Engineer: What is the target, and where does the binder sit?

Analyst: It is a hemerythrin from Betaproteobacteria. The site is a largely helical surface mixing nonpolar and charged side chains. All structures and binding outcomes here come from computation, not measurement.

Engineer: The target sequence is: MIFMPWSRDLSLGLPAIDAQHHWLVDTLNALHTELATHEPDRALIGQVLEGLMDYTVNHFVAEEVLFERYRYPHAQAHKALHDQFTRRVMHMLTDHEAGRSQGGEVVSLLKEWLIQHIMGADKAYAPFLSAAEETERLIALARRQRLRSPRVVVPLLSRAARKRRARQAERT

The starting binder, 64 residues forming two helices joined by a loop, is: MSYYEKQLEKYLKRFKEVSKEFKEDLKKEAGKSPELVELVSEKFDEKKDEFKKDFKKFLKEELQ

Modelled complex:
Amino acid sequence: MIFMPWSRDLSLGLPAIDAQHHWLVDTLNALHTELATHEPDRALIGQVLEGLMDYTVNHFVAEEVLFERYRYPHAQAHKALHDQFTRRVMHMLTDHEAGRSQGGEVVSLLKEWLIQHIMGADKAYAPFLSAAEETERLIALARRQRLRSPRVVVPLLSRAARKRRARQAERT
Amino acid sequence: MSYYEKQLEKYLKRFKEVSKEFKEDLKKEAGKSPELVELVSEKFDEKKDEFKKDFKKFLKEELQ
């Protein structure tokens, strides 16, 4: 069973934003899967958490720029939700780098936050920002910068890449 | 420098790198105004400052 399946209910109807939200969903699934293994790859977890931090900060800045440029009435409340998520990821990354283990319950809280954020706050802005011509272009620029980084590619690697490494280790 | 001070420095460096890359790509796109580049810079700085404040609060709580 997939930890956080993508569903059409999560779509805002804005292709660039939907693609970035889909990436966040895939990243949470990868993190959950790795944390559930018998011997989690701590370097991989660290790279995923760093990638999650960079991507969410980049994604949130792009949205917050649009909110200010187009005078979205609920911009400050929305930014507060963004800052809450960023604090959570920062705590996870800091705990991880201090050598502490992450529980699956922490990833579940991120999943529930993300679903509620998309289904509530993001859906509320969708009609407002869909009228703004720069929305898709600015969001696409934020995503393109993230995807040029080798660090972004590693968190998107699935269980298949981990299985290849495990088989390689068995032959040595 | 303490372990956590080195961590904060690492996070702030990543914020600066992400901001620089975003602004560089925005400047290359035809038709983009300097005002949009400045707004992106301001929003990255705001988010960096909030992150720095939250990290210091987190450390204060962890060290007590």
């Amino acid at each position: 069973m997939i930890f956080m399946p993508w569903s059409r209910d999560l779509s805002l109807g804005l292709p660039a934003i939907d693609a970035q939200h889909h990436w966040l969903v895939d990243t949470l699934n990868a993190l959950h899967t790795e944390l559930a293994t018998h011997e989690p790859d701590r370097a991989l977890i660290g790279q995923v958490l760093e990638g999650l931090m960079d991507y969410t900060v980049n994604h949130f800045v792009a949205e917050e720029v649009l909110f200010e440029r187009y005078r979205y009435p609920h911009a400050q409340a929305h930014k507060a939700l963004h800052d809450q998520f960023t604090r959570r990821v920062m705590h996870m990354l800091t705990d991880h780098e201090a050598g502490r283990s992450q529980g699956g319950e922490v990833v579940s809280l991120l999943k529930e936050w993300l679903i509620q954020h998309i289904m509530g706050a993001d859906k509320a802005y969708a009609p407002f920002l869909s009228a703004a011509e720069e929305t898709e272009r600015l969001i696409a620029l934020a995503r393109r910068q993230r995807l040029r980084s080798p660090r972004v590619v590693v968190p998107l690697l699935s269980r298949a890449a981990r299985k290849r490494r495990a088989r390689q280790a068995e032959r040595t | 420098m303490s372990y956590y001070e080195k961590q904060l420095e690492k996070y702030l460096k990543r914020f600066k790198e992400v901001s620089k890359e975003f602004k560089e790509d925005l400047k290359k796109e035809a038709g983009k105004s300097p005002e949009l580049v400045e707004l992106v810079s301001e929003k990255f700085d705001e988010k960096k400052d909030e992150f720095k404040k939250d990290f210091k609060k987190f450390l204060k709580e962890e060290l007590q």

Would Gln7Lys + Phe55Tyr in the binder be expected to raise or lower binding?

Analyst: Lower it, most likely. In the first helix, Lys7 still touches the target's Glu97 but loses glutamine's hydrogen bond to it, and the binder's Lys10 loses its salt bridge there. In the second helix, Tyr55 adds the target's Thr94 to its Met90 contact, while the binder's Tyr11 stops hydrogen bonding to that threonine. The starting design remains the baseline.

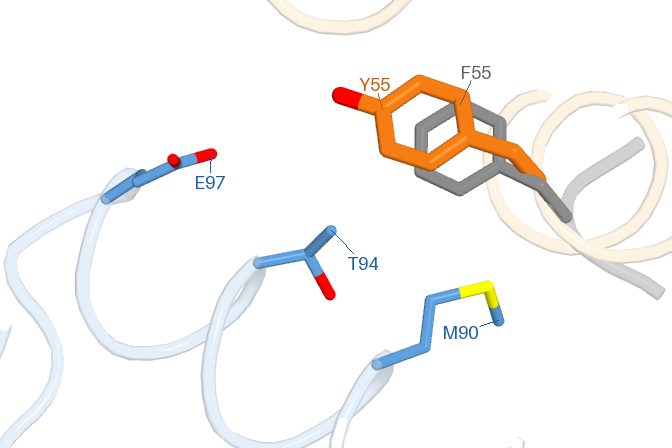
Phe55Tyr near the target's Met90, Thr94 and Glu97, with the old side chain gray, the new one orange and target residues blue. In every panel, a dashed line is a polar contact in that particular model; a bond that most other predictions lack is treated as absent in the text.

Engineer: Where does Gln7Leu + Phe58Tyr stand against the baseline in predicted binding?

Analyst: Ahead. Leu7 gives up the hydrogen bond but lies against both Thr94 and Glu97 of the target. Tyr58, in the second helix, keeps the ring's contacts with the target's Met90, His91 and Thr94, and its hydroxyl hydrogen bonds to Asp95. Either could explain the gain, and both enter the new baseline.

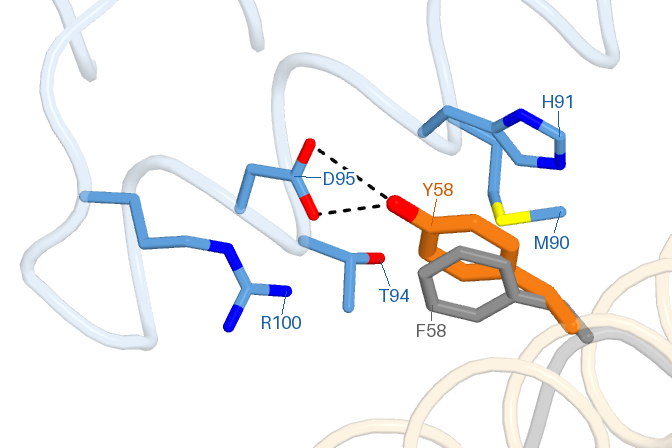
Phe58Tyr with the target's Met90, His91, Thr94 and Asp95.

Engineer: Is modelled binding worse or better with Leu7Gln + Glu46Lys + Tyr58Phe?

Analyst: Much worse. The two reversions remove position 7's contact with the target's Thr94 and position 58's with Met90 and Asp95. Glu46, in the second helix, only grazes the target's Lys79, and a lysine there finds no lasting partner. Like charges may add to the cost.

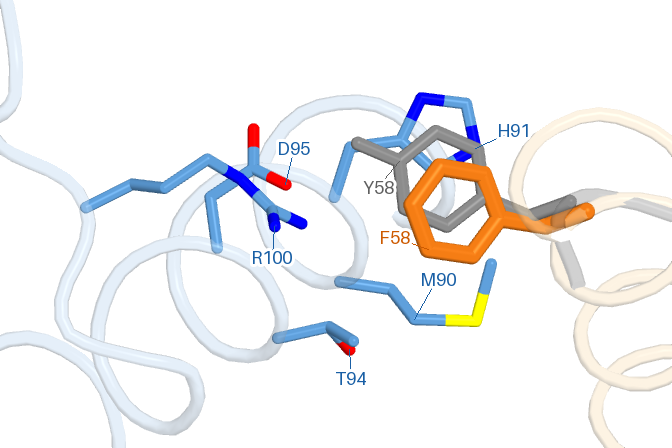
Tyr58Phe with the target's Met90, His91, Thr94 and Asp95.

Engineer: True or false: Arg14Lys + Glu29Ile + Glu62Tyr is predicted to favor binding.

Analyst: False; it would strongly disfavor it. Each replacement costs a salt bridge to the target: first-helix Arg14 with Asp54, loop Glu29 with Arg144, and second-helix Glu62 with Arg100. Ile29 does rest on the target's Arg137 and Leu141, but Lys14 and Tyr62 hardly reach their partners. Lysine keeps the charge, yet apparently lacks arginine's reach here.

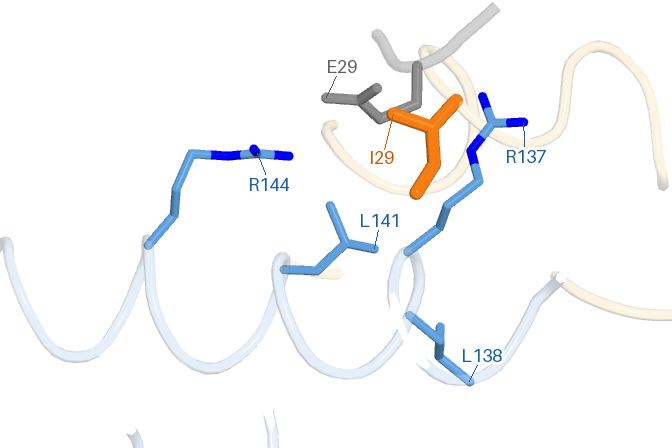
Glu29Ile with the target's Arg137, Leu141 and Arg144.

Engineer: Should Lys10Tyr + Arg14Tyr + Phe44Trp raise or lower predicted binding?

Analyst: Lower it sharply, with no reliable placement of the binder. In the baseline, Lys10 pairs with the target's Glu50 and Glu97, and Arg14 with its Asp54; tyrosines cannot form those salt bridges. Tryptophan might also crowd the target's Val57 and Val61, where the second helix's Phe44 rests.

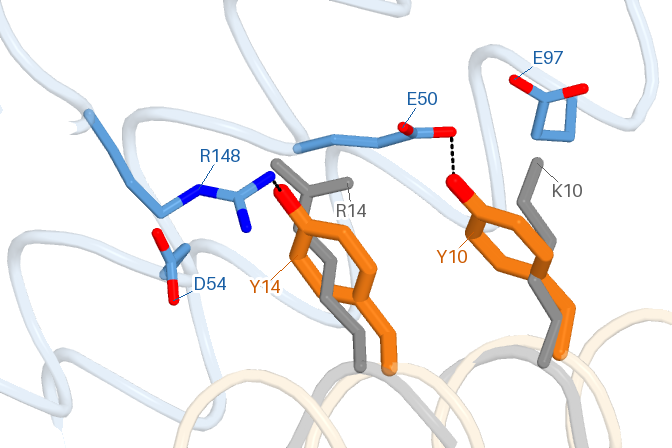
Arg14Tyr + Lys10Tyr with the target's Glu50, Asp54 and Glu97.

Engineer: Where do the predictions put Leu36Pro + Leu39Phe + Lys47Tyr, all in the second helix?

Analyst: Far behind the baseline, and its docking is uncertain. Lys47 normally lies on the target's Phe60 and Val61 while pairing with Glu64 and Asp83, and tyrosine forfeits that charge. Phe39 adds bulk against the target's Val65 and Glu68, and proline could disturb the helix at the lightly engaged position 36.

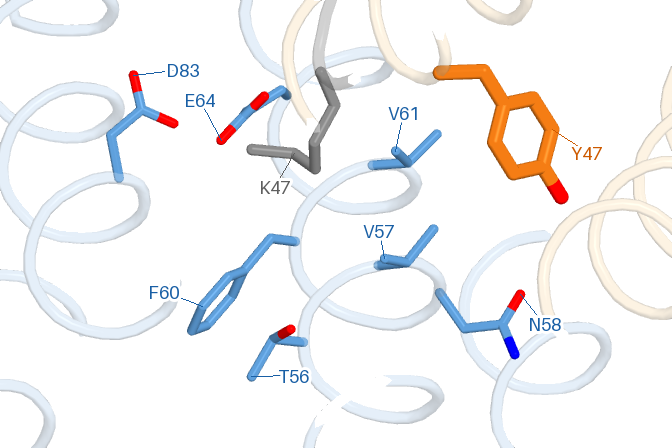
Lys47Tyr laid onto the baseline's pose, near the target's Phe60, Val61, Glu64 and Asp83.

Engineer: Is computed binding worse or better with Glu46Leu + Phe55Ile?

Analyst: Far worse, with no dependable pose. Phe55 sits against the target's Met90, and aromatic rings suit methionine in a way the shorter, branched isoleucine may not. Leu46 also removes a negative charge near the target's Lys79, so neither can be singled out.

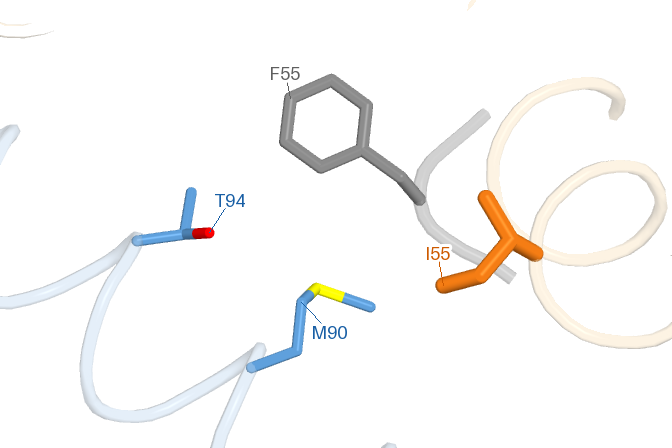
Phe55Ile laid onto the baseline's pose, beside the target's Met90 and Thr94.

Engineer: True or false: Lys32Arg + Leu36Lys + Val40Ile would be expected to favor binding.

Analyst: False; it would heavily disfavor it, leaving the complex poorly defined. Lys32, in the loop, has no stable partner, Leu36 brushes the target's Val65, Arg69 and Glu134, and Val40 rests on Val65. A new charge or extra bulk beside that valine might interfere, but these modest contacts do not explain so large a drop.

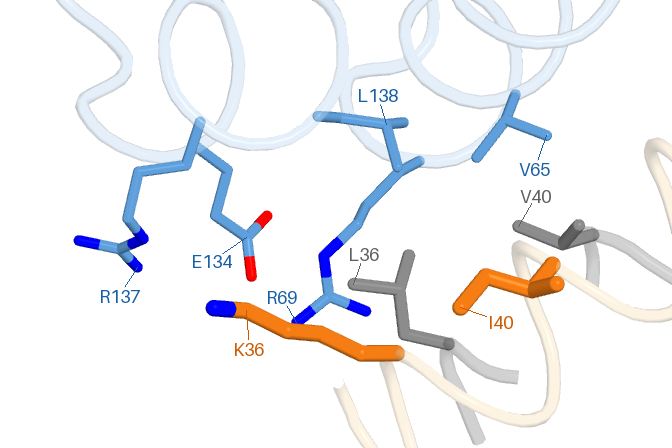
Val40Ile + Leu36Lys laid onto the baseline's pose, near the target's Val65, Arg69 and Glu134.

Engineer: Would Glu29Ala + Glu50Asn be expected to raise or lower binding?

Analyst: Neither; it would likely stay about the same. Ala29 keeps contact with the target's Leu141 but loses the Arg144 salt bridge. In the second helix, Asn50 replaces an awkward like-charge approach to the target's Asp83 with a hydrogen bond. The effects may cancel, or both may be small. The baseline stays.

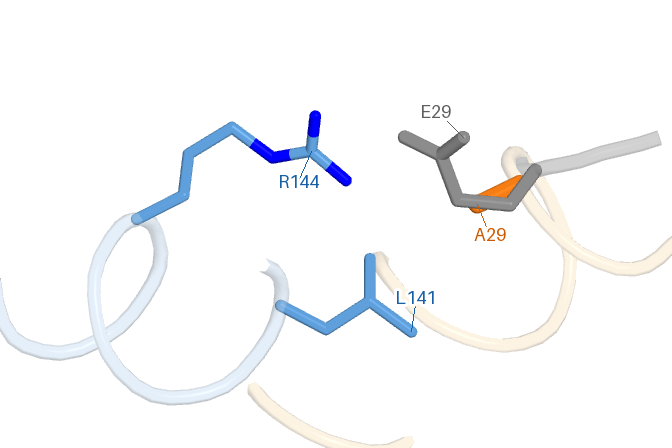
Glu29Ala with the target's Leu141 and Arg144.

Engineer: Where does Tyr11Phe + Phe44Ser + Glu62Leu stand in modelled binding?

Analyst: Far behind, with no trustworthy pose. Tyr11 touches the target's Leu93 and hydrogen bonds to Thr94, including its backbone, using a hydroxyl that phenylalanine lacks. Serine is small and polar, an unlikely cover for the target's Val57 and Val61, and Leu62 cannot pair with its Arg100.

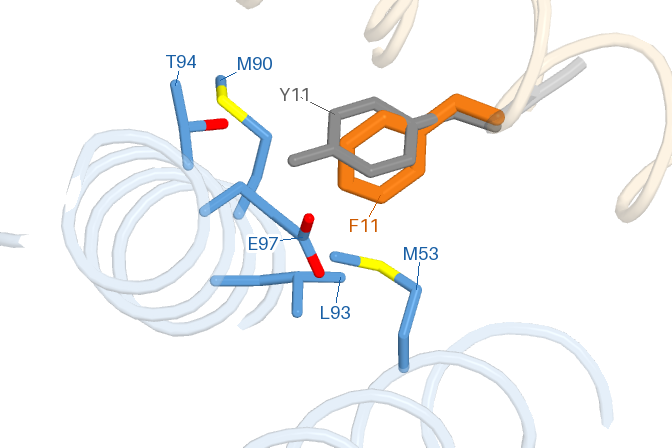
Tyr11Phe laid onto the baseline's pose, near the target's Leu93, Thr94 and Glu97.

Engineer: Is predicted binding worse or better with Val18Ile + Leu39Tyr?

Analyst: Much worse, and the binder's position is unresolved. Val18, in the first helix, fits against the target's Asp54 and Val57, and Leu39 against its Val65 and Glu68. Both replacements are larger, so crowding is plausible, though unconfirmed.

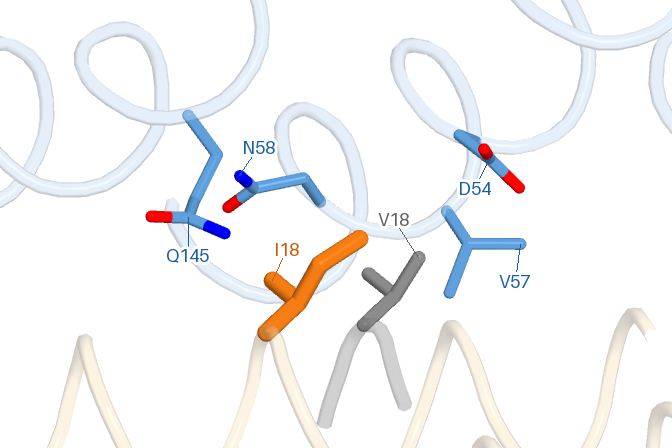
Val18Ile with the target's Asp54, Val57 and Asn58.

Engineer: True or false: the predictions favor Leu36Asp + Leu39Tyr + Lys43Ala over the baseline.

Analyst: False; they strongly disfavor it and give no convincing pose. All three baseline residues lie by the target's Val65, and Lys43 also pairs with its Glu68. Alanine removes that salt bridge, aspartate brings charge toward a nonpolar side chain, and tyrosine again enlarges position 39.

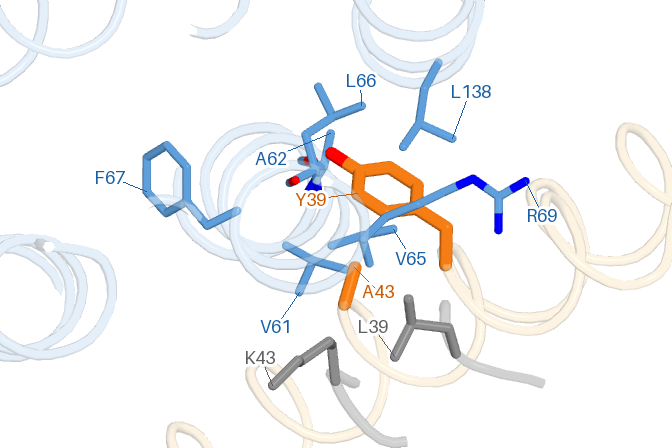
Leu39Tyr + Lys43Ala laid onto the baseline's pose, near the target's Val61, Val65 and Arg69.

Engineer: Would Tyr11Arg + Tyr58Arg be expected to raise or lower binding?

Analyst: Lower it greatly, most likely. Arg11 forms a salt bridge with the target's Asp54 but abandons Leu93 and Thr94. Arg58 pairs with the target's Asp95 and still touches His91, but leaves Met90 and Thr94 and approaches the like-charged Arg100. New salt bridges seem a poor exchange for rings covering this patch.

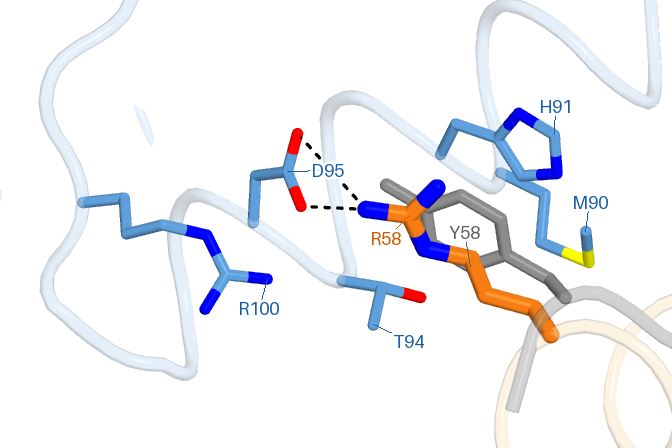
Tyr58Arg with the target's Met90, His91, Thr94, Asp95 and Arg100.

Engineer: Where does Tyr4Val + Leu39Ile + Glu46Leu stand in computed binding?

Analyst: Far behind, without a credible docked arrangement. Tyr4, early in the first helix, only skims the target's Thr94 and Ala98, as Glu46 does its Lys79. Isoleucine changes the shape presented to the target's Val65, and, like valine, favors helices less than leucine does. The contacts alone leave the size of the loss unexplained.

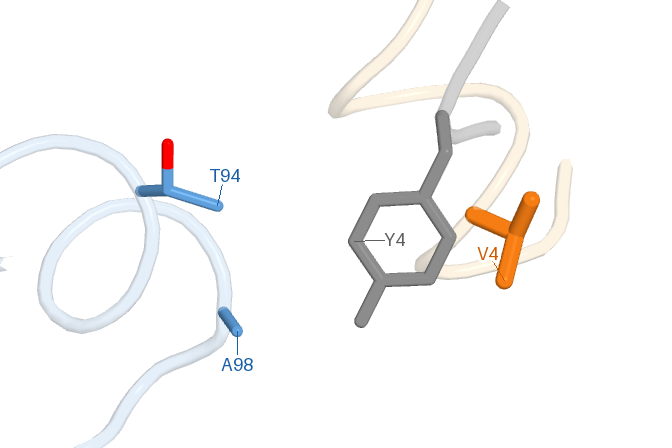
Tyr4Val laid onto the baseline's pose, beside the target's Thr94 and Ala98.

Engineer: Is modelled binding worse or better with Leu36Met + Lys47Thr + Phe51Glu?

Analyst: Far worse, with no well-supported pose. Phe51, midway along the second helix, covers the target's Met53 and Met90, where a carboxylate would probably be costly to bury. Threonine cannot supply Lys47's salt bridges to the target's Glu64 and Asp83. Met36 is chemically milder, but its share is unknown.

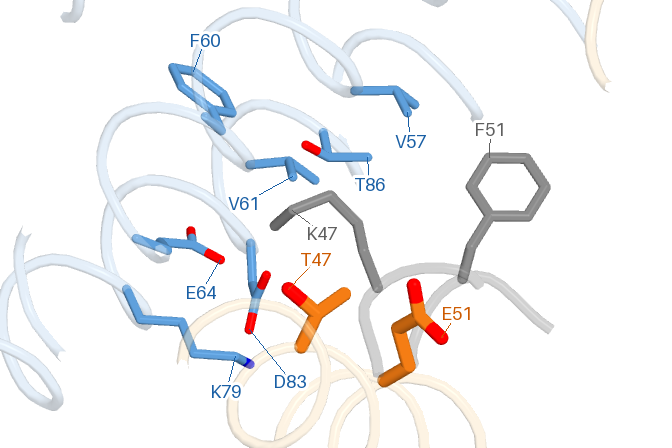
Lys47Thr + Phe51Glu laid onto the baseline's pose, near the target's Val57, Glu64, Asp83 and Thr86.

Engineer: True or false: Glu21Tyr + Leu26Glu + Lys47Tyr is predicted to favor binding.

Analyst: False; it would markedly disfavor it, and the placement is unreliable. Late in the first helix, Glu21 hydrogen bonds to the target's Gln145 and Leu26 touches its Leu141. Tyrosine may disrupt the former, while glutamate puts charge against a nonpolar partner. Position 47 again loses its positive charge.

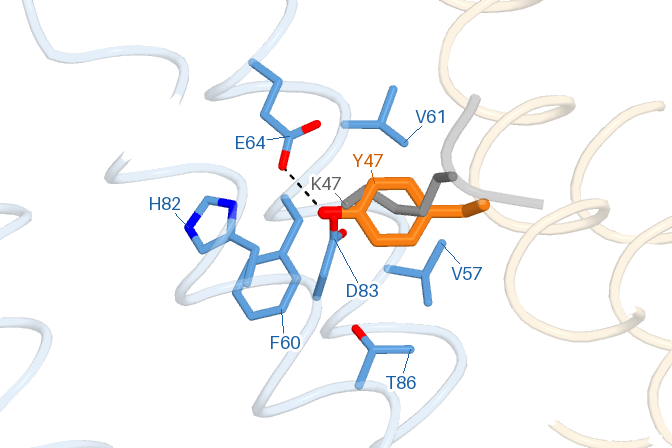
Lys47Tyr with the target's Phe60, Val61, Glu64 and Asp83.

Engineer: Should Leu7Ile + Tyr58Trp raise or lower predicted binding?

Analyst: Lower it. Ile7 makes only glancing contact with the target's Thr94 and Glu97. Trp58 stays on the target's His91 and Thr94 but loses Met90 and the Asp95 hydrogen bond. Shape appears to matter here, beyond simply being nonpolar or aromatic.

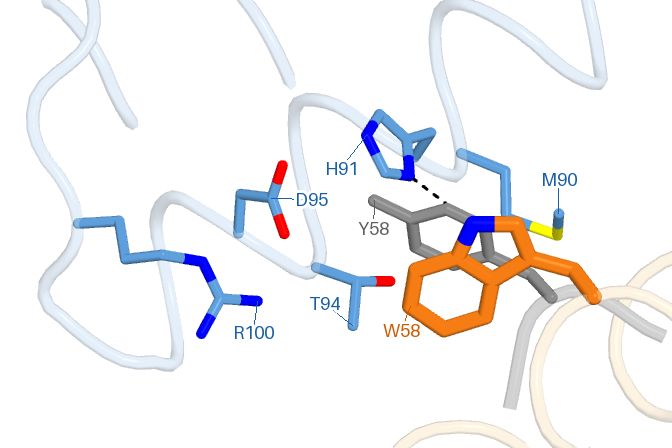
Tyr58Trp with the target's Met90, His91, Thr94 and Asp95.

Engineer: Where do the predictions put Tyr3Phe + Glu29Asp + Lys32Ile?

Analyst: Ahead of the baseline. Phe3 trades a hydrogen bond to the backbone of the target's Glu97 for packing against Glu97 and Ala98. In the loop, Asp29 stays on the target's Leu141 and shifts its salt bridge from Arg144 to Arg137. Ile32 settles against Arg137 and Leu141, where lysine had no lasting contact. A better-seated loop may help, though the contributions cannot be separated. All three are carried forward.

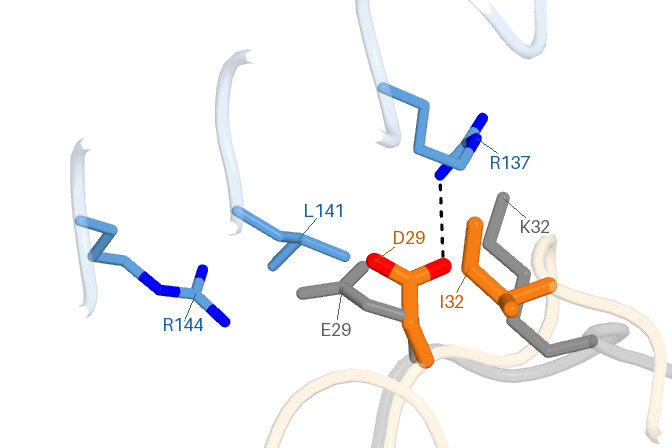
Glu29Asp + Lys32Ile with the target's Arg137, Leu141 and Arg144.

Engineer: Which design is best overall?

Analyst: The one carrying Tyr3Phe + Gln7Leu + Glu29Asp + Lys32Ile + Phe58Tyr. It is predicted to bind far better than the start, with a confidently modelled interface.

Its sequence is: MSFYEKLLEKYLKRFKEVSKEFKEDLKKDAGISPELVELVSEKFDEKKDEFKKDFKKYLKEELQ

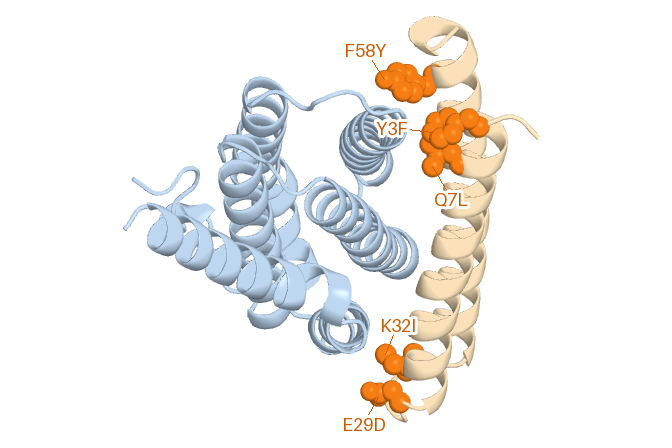
The final complex, with the target pale blue, the binder pale orange and side chains that differ from the start as orange spheres.

Engineer: So what does this target want from a binder?

Analyst: The predictions favor nonpolar and aromatic cover from the target's Met90 to Ala98, supplied by the binder's Phe3, Leu7, Tyr11, Phe51, Phe55 and Tyr58, with the tyrosines hydrogen bonding to the target's Thr94 and Asp95. They favor keeping the binder's Phe15 and Phe44 on the target's Val57, and Leu36, Leu39 and Val40 around its Val65. The binder's Phe22, Leu26 and Ile32 cover the target's Leu141, with Asp29 pairing with its Arg137. Positive side chains at binder positions 10, 14, 43 and 47 meet the target's Glu50, Asp54, Glu64 and Asp83.

They disfavor stripping those charges, putting charged groups in place of the rings, and adding bulk at positions 18, 39, 40 or 44. Since replacements come in groups, these are leanings rather than rules for single positions.